# Designing a minibinder against a ribonuclease P protein

The target is the protein component of ribonuclease P from Labrys, or possibly one domain of it. Ribonuclease P matures the 5′ ends of transfer RNAs.

Target sequence: MQRLLKRRDFLFVREGRRAHAATLSLQARRRASAGAIEAAPSTPEDLEPRVGFTVTKKEGCAVERNRIRRRLREAVRLSGALHAREGYDYVVLGRRSALDTSFATIVDEMVTAFGRVHGERQGARKPRRSADEAVR

The site spans several strands and their neighboring helices and loops, with many arginines and lysines among its hydrophobic side chains. The binder is a 68-residue miniprotein with two helices.

Starting binder: DELDRAQDELTRAYERWLREYERAGGSADADYVDAPDSPDVNRAWDRVIEAAARVIEAENADDDDDDD

Structure prediction before any mutation:
């Protein structure tokens, strides 16, 4: 999976679907060139999914932000083989909780987020805090 | 500099989005798969992405060996 590195490509993703979770937010949009027949044989990279990562200063110092990005990039690497789609661009915004959330949980949230941005309903409804949880 | 300014804008945009998201019933600590449907939340998120794009551009200007 390639990295999004251009401002224009980040801005392009704005109109795509979004998913927000505890350790990350994900947004996805299909590239205009992805609608053509599998691009001219000269560049298979036009079909390869691309992902950009960002973390705000509020989430931590530069070292912590780099660690968040690394953990999320690895989660995308593991989940993207089955869930990222050719011809799509993705933006991932990382949150501080990615520093101390188990890696398995981060991957699980990433898989769920991929499903949401592609219009896949995962399970019934997202949980509501109060309805059926009168556990007191 | 440009990177610092872009990061400050990203932080402000993110904080505004988070306030609107939570006011609309979202929760950043839950395993949600949908964002709340609110014009203010969606507009605030667009500003987060705009600011993130500026940060990426500024980072690439400082670290300009990706294309090599």

All structures and binding outcomes here are computed, and none is measured. Each round mutates the working design, the best one so far.

## Round 1: Gln7 to Glu, Ala28 to Leu, Ala53 to Gly

The mutations fall in the binder's first helix, connecting loop and second helix, respectively. The starting design has no reliable pose from which to read contacts.

Seemingly, the variant's predicted affinity is far higher, and it becomes the working design. Glu7 forms a salt bridge with target Lys57, Leu28 packs against target Arg95, and Gly53 grazes target Arg7 and Phe10. Charge pairing, added packing and room for close approach may all contribute.

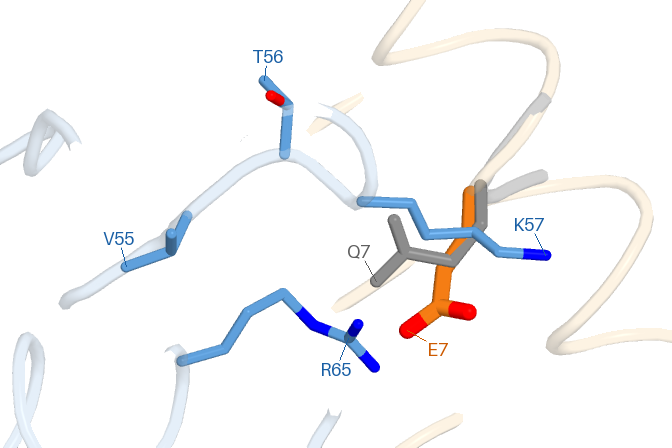
Gln7 to Glu beside target Thr56, Lys57 and Arg65, with the old side chain gray, the new one orange and target residues blue. Only one of the repeated predictions is pictured each time, with dashes for its possible hydrogen bonds; the text goes by what most predictions agree on, which may be fewer bonds.

## Round 2: Glu59 to Gly, Asp66 to Tyr

Late in the binder's second helix, Glu59 only brushes target Arg69, and Asp66 makes no lasting contact.

The pair is likely a wash for predicted binding and is not kept. Neither new residue engages the target, which suggests that both positions are peripheral.

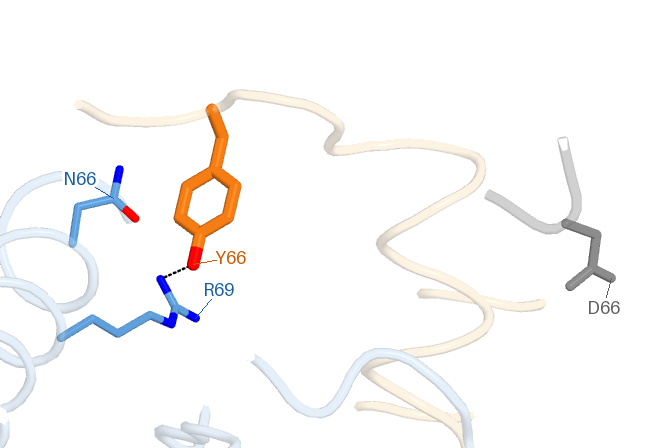
Asp66 to Tyr near target Asn66 and Arg69, with the old binder laid onto the new pose.

## Round 3: Tyr32 to His, Asp34 to Ile, Glu50 to Arg

In the binder's loop, Tyr32 grazes target His20 and Ala21, and Asp34 pairs with target Arg116. Glu50, in the second helix, packs on target Leu11 and Arg14 and forms a salt bridge with the latter.

The variant shows essentially unchanged modelled binding and is set aside. None of the new residues holds a contact. The pose shifts, giving up packing on target Phe10 and Arg14 but gaining some on target Gln27, Gly52 and Thr54, perhaps in compensation.

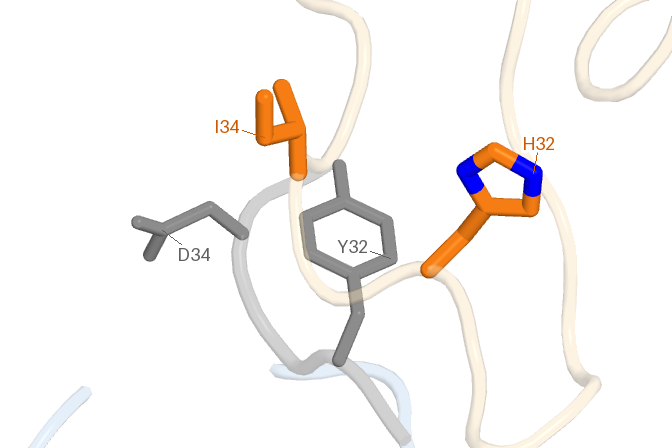
Tyr32 to His and Asp34 to Ile, with the old binder laid onto the new pose and no target residue near enough to draw.

## Round 4: Thr11 to Ala, Tyr14 to Ile, Leu28 to Val

In the binder's first helix, Thr11 hydrogen-bonds to the backbone of target Lys57 and packs on target Lys58. Tyr14 lies against target Thr56, Leu93 and Arg95, hydrogen-bonding to the arginine, which binder Leu28 also touches.

Predicted affinity appears far lower, and the variant is dropped. It has no dependable pose, plausibly because the smaller side chains surrender both packing and hydrogen bonds.

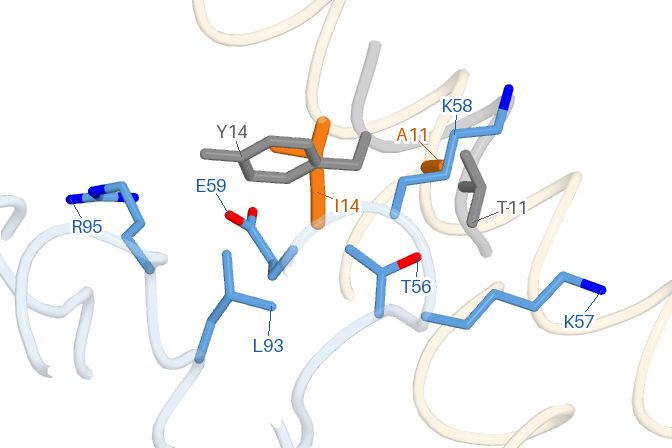
Tyr14 to Ile and Thr11 to Ala beside target Thr56, Lys57, Lys58, Leu93 and Arg95.

## Round 5: Leu10 to Glu, Asp68 to Gln

Binder Leu10, in the first helix, rests on target Thr56. The terminal Asp68 has no steady partner.

The pair is likely an improvement in predicted binding, and both mutations are carried forward. Glu10 keeps the packing and adds a hydrogen bond to target Thr54, while binder Ile49 gains contact with target Phe10. Gln68 remains free, so the hydrogen bond is the likelier explanation.

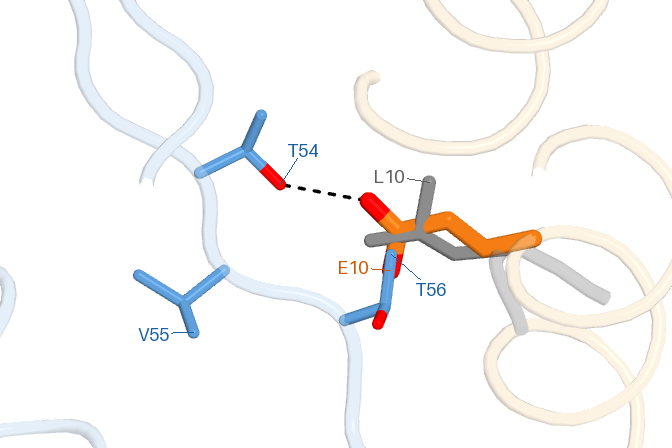
Leu10 to Glu beside target Thr54, Val55 and Thr56.

## Round 6: Asp4 to Trp, Ile49 to Leu

Asp4, early in the binder's first helix, forms a salt bridge with target Lys57. Ile49, in the second, packs on target Phe10 and Arg14.

The variant shows much poorer computed binding and is discarded. Trp4 scarcely reaches the lysine, and Leu49 keeps target Arg14 but trades Phe10 for Gln27 and Val91. The lost charge pair or the altered fit could be responsible.

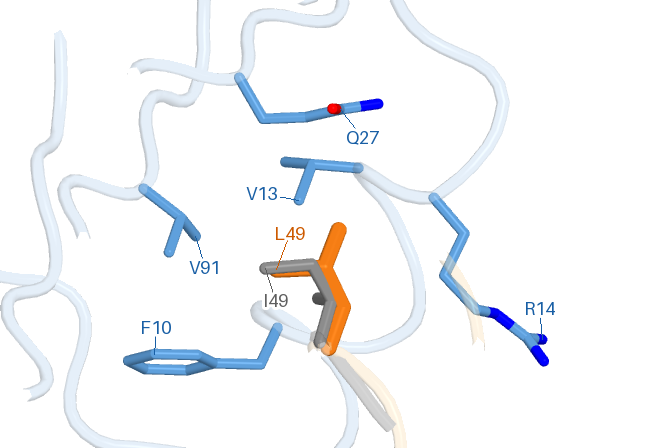
Ile49 to Leu among target Phe10, Val13, Arg14, Gln27 and Val91.

## Round 7: Tyr21 to Phe, Asp34 to Arg, Ala61 to Arg

Tyr21, in the binder's first helix, packs on target His20. Asp34 in the loop and Ala61 in the second helix make no stable contact at this stage.

Seemingly, predicted affinity is higher, and this becomes the working design. Phe21 still meets the histidine, now joined by binder Ala35, while binder Tyr32 leaves target Arg116. Neither new arginine engages the target. The loop may settle better, but the contacts do not clearly explain the gain.

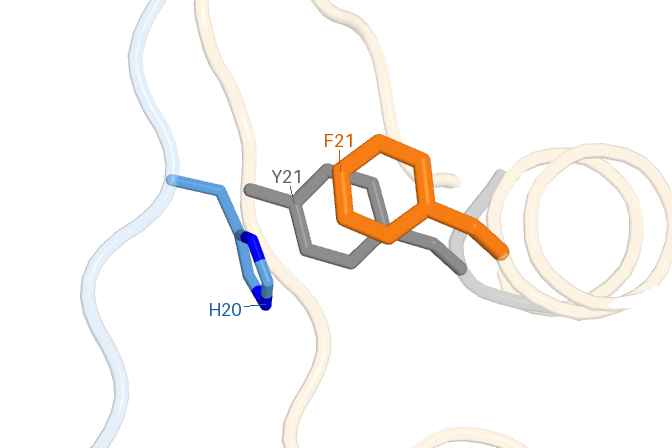
Tyr21 to Phe against target His20.

## Round 8: Glu10 to Met, Ile49 to Thr, Gln68 to Val

Binder Glu10 hydrogen-bonds to target Thr54 and packs on Thr56, binder Ile49 touches target Phe10 and Arg14, and binder Gln68 is free.

The set is likely a setback for predicted binding and is not kept. Met10 packs on both threonines without the hydrogen bond, and Val68 stays free. Thr49 leaves target Phe10, packing on Val13 and Arg14 and hydrogen-bonding to Gln27. The second helix also loses contacts with target Leu5 and Arg7, suggesting a looser seat.

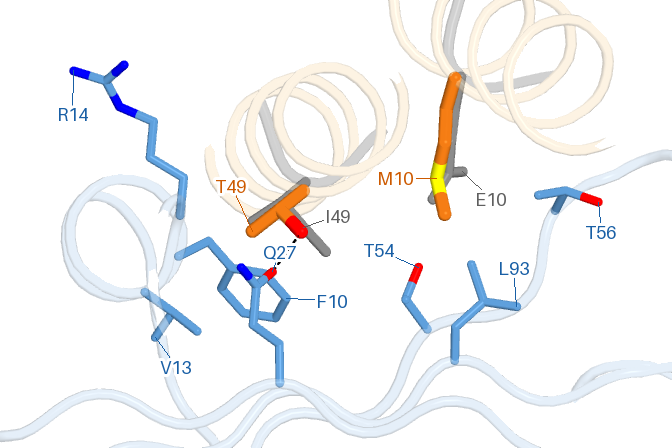
Ile49 to Thr and Glu10 to Met, with target Phe10, Val13, Arg14, Gln27, Thr54 and Thr56.

## Round 9: Glu9 to Leu, Asp46 to Ser

Glu9, in the binder's first helix, has no steady contact. Asp46, in the second, packs on target Arg14, pairs with Arg18, and hydrogen-bonds to Gln27 and the Glu15 backbone.

The variant shows about the same modelled binding, so the working design stands. Leu9 is unengaged. Ser46 packs on target Arg14 and hydrogen-bonds to its backbone, while binder Ile49 reaches target Gln27. These contacts may offset the lost network.

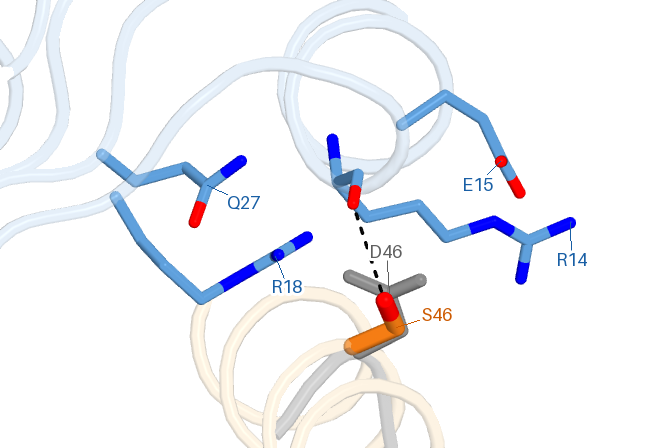
Asp46 to Ser among target Arg14, Glu15, Arg18 and Gln27.

## Round 10: Ala35 to Met, Trp45 to Leu, Glu57 to Ala

Ala35, in the binder's loop, touches target His20. In the second helix, Trp45 spans target Arg18, His20, Ser25 and Leu93 and hydrogen-bonds to Gln27, while Glu57 forms a salt bridge with target Arg7.

Predicted affinity appears far lower, and the variant is rejected. No reliable pose emerges. Leucine can replace neither the indole's broad face nor its hydrogen bond, a plausible cause, though the other mutations may add to the loss.

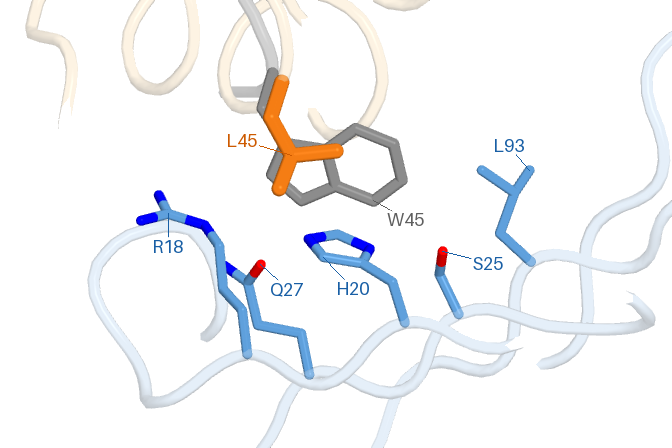
Trp45 to Leu over target Arg18, His20, Ser25, Gln27 and Leu93.

## Round 11: Leu28 to Ile, Ala52 to Asn, Ile56 to Tyr

Binder Leu28 rests on target Arg95. In the second helix, Ala52 packs on target Phe10 and Thr54, and Ile56 on target Leu5 and Phe10.

The combination is likely a large setback in predicted binding and is dropped. Its placement is uncertain. Larger, more polar side chains may crowd the hydrophobic patch around target Phe10.

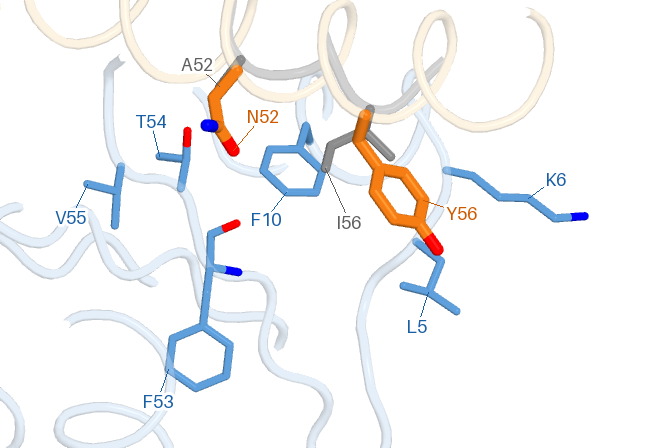
Ala52 to Asn and Ile56 to Tyr near target Leu5, Phe10 and Thr54, with the variant laid onto the earlier pose.

## Round 12: Asn42 to Ala, Val48 to Asp, Ile56 to Tyr

Along the binder's second helix, Asn42 packs on target Arg18, Val48 skims target Leu93, and Ile56 meets target Leu5 and Phe10.

The variant shows far poorer computed binding and is discarded. It too lacks a credible pose. The recurring Tyr56 is a suspect, but a carboxylate beside target Leu93 could also be costly.

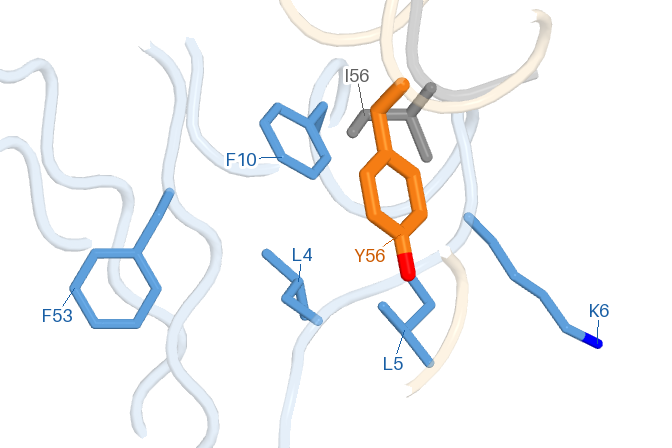
Ile56 to Tyr near target Leu4, Leu5, Phe10 and Phe53, with the variant laid onto the earlier pose.

## Round 13: Leu28 to Trp, Gly53 to Glu, Arg54 to Asn

Binder Leu28 packs on target Arg95, and binder Gly53 lightly touches target Arg7 and Phe10. Binder Arg54 lies against target Arg7 despite their like charges.

Seemingly, predicted affinity is far lower, and the variant is not kept. It finds no convincing pose. Added bulk at binder position 28 or 53 may obstruct close approach.

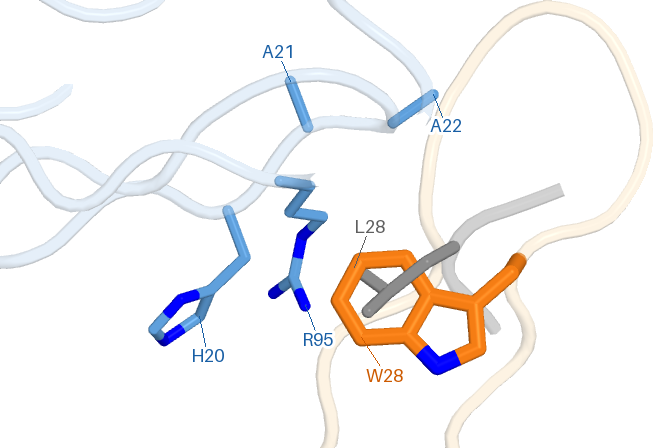
Leu28 to Trp near target His20, Ala21, Ala22 and Arg95.

## Round 14: Ala30 to Lys, Asn42 to Leu, Gly53 to Asp

Ala30, in the binder's loop, grazes target Ala22. Binder Asn42 packs on target Arg18, and binder Gly53 sits just beside target Arg7 and Phe10.

The set is likely a major setback for predicted binding and is rejected. No pose can be trusted. An acid at binder position 53 again accompanies a loss, hinting that space matters more there than charge pairing, although neither acid is tested alone.

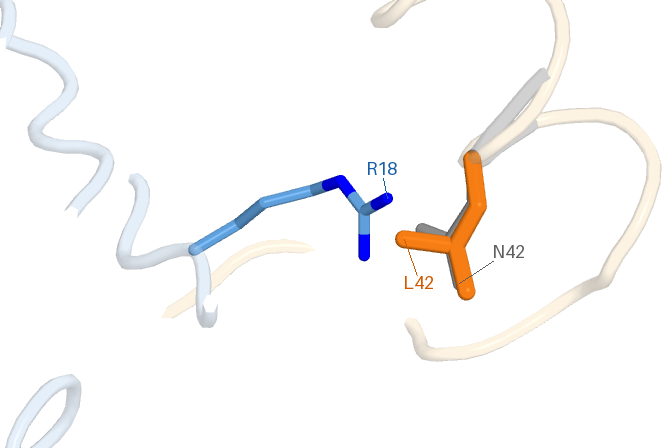
Asn42 to Leu beside target Arg18, with the variant laid onto the earlier pose.

## Round 15: Phe21 to Ser, Arg54 to Ala

Binder Phe21 packs on target His20, and binder Arg54 on target Arg7.

The variant shows much poorer modelled binding and is set aside. Ser21 loses the histidine, and Ala54 hardly reaches the arginine. The pose shifts, gaining contacts with target Lys58 and Glu59 but losing the packing of binder Leu28 and the hydrogen bonds of binder Asp46. Any relief of charge repulsion seems outweighed by lost packing.

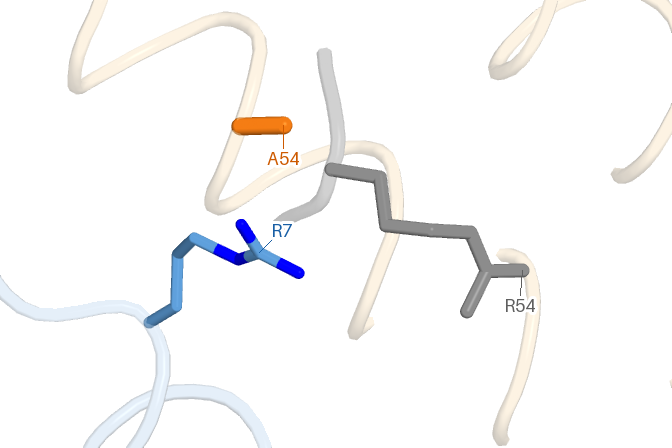
Arg54 to Ala beside target Arg7.

## Round 16: Glu10 to Lys, Thr11 to Lys, Glu57 to Phe

Binder Glu10 engages target Thr54 and Thr56, binder Thr11 packs on target Lys58, and binder Glu57 pairs with target Arg7.

Predicted affinity appears far lower, and the variant is dropped. Its pose is unresolved. The new lysines probably meet repulsion from target Lys57 and Lys58, and phenylalanine cannot form a salt bridge.

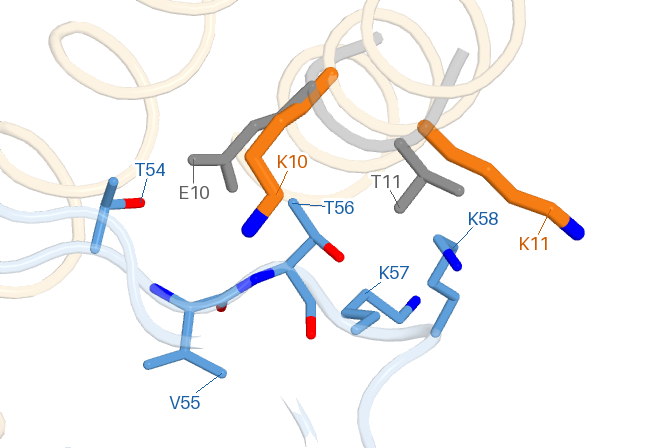
Glu10 to Lys and Thr11 to Lys along target Thr54 through Lys58, with the variant laid onto the earlier pose.

## Round 17: Asp1 to Ser, Glu22 to Arg, Ile56 to Val

The binder's terminal Asp1 and first-helix Glu22 have no lasting contacts. Binder Ile56 packs on target Leu5 and Phe10.

The set is likely an improvement in predicted binding and becomes the working design. Val56 keeps the same partners, while Ser1 and Arg22 stay unengaged. Valine may fit more snugly, but the contacts alone do not account for the gain.

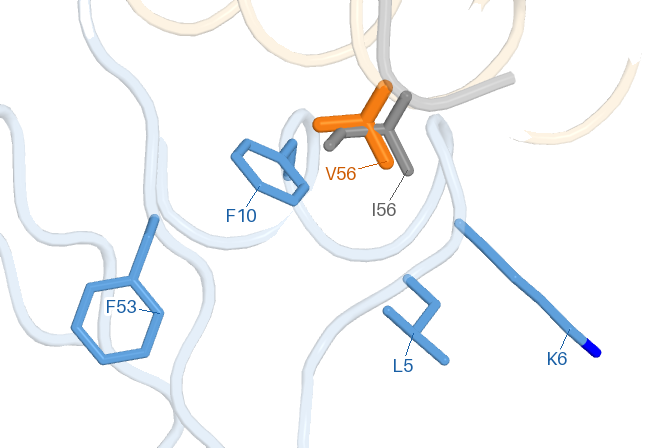
Ile56 to Val beside target Leu5, Lys6, Phe10 and Phe53.

## Round 18: Leu28 to Glu, Ile49 to Asp, Glu57 to Asp

Binder Leu28 packs on target Arg95, binder Ile49 now on target Arg14 and Val91, and binder Glu57 on target Arg7.

The variant shows far poorer computed binding and is not kept. It has no reliable pose. Although each position neighbors an arginine, these acids probably sacrifice needed nonpolar surface or reach.

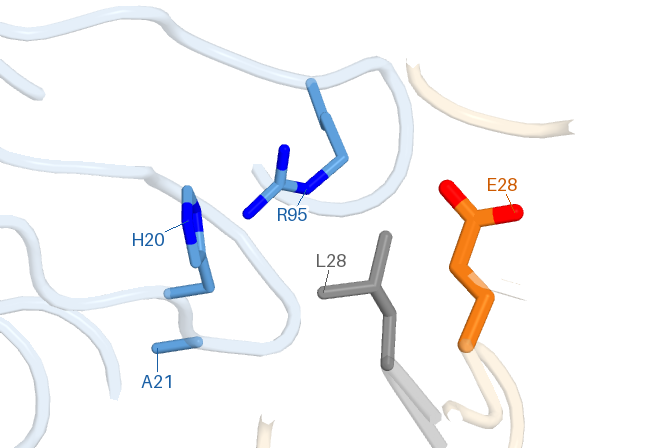
Leu28 to Glu near target His20, Ala21 and Arg95, with the variant laid onto the earlier pose.

## The resulting design

The best design is that of round 17, which also carries the mutations of rounds 1, 5 and 7. Its interface is confidently modelled, and its predicted binding is far better than that of the start.

Final binder: SELDRAEDEETRAYERWLREFRRAGGSLDADYVRAPDSPDVNRAWDRVIEAAGRVVEAENRDDDDDDQ

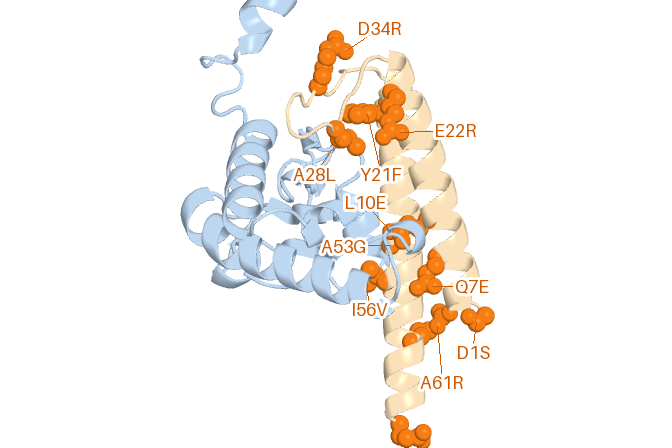
The final complex, with the target pale blue, the binder pale orange and side chains that differ from the start as orange spheres.

## What this target wants from a binder

On the binder's first helix, the predictions favor acids at positions 4 and 7 to pair with target Lys57, Glu10 to hydrogen-bond to target Thr54, and Thr11 against target Lys58. They favor aromatic surface across the center: Tyr14 on target Leu93 and Arg95, with Trp17, Phe21 and Trp45 around target His20. In the loop, Leu28 packs on target Arg95.

On the second helix, they favor hydrophobic Ile49, compact Ala52 and Val56 against target Phe10, glycine at 53, and the long side chains of Arg54 and Glu57 along target Arg7. Binder Asp46 and Glu50 form salt bridges, yet variants lacking either hold their predicted binding.

The predictions disfavor shrinking the aromatics, crowding target Phe10, setting lysines opposite the target's own, and replacing hydrophobic packing with acids merely because an arginine is near. Since every round combines mutations, these preferences for individual positions remain inferences.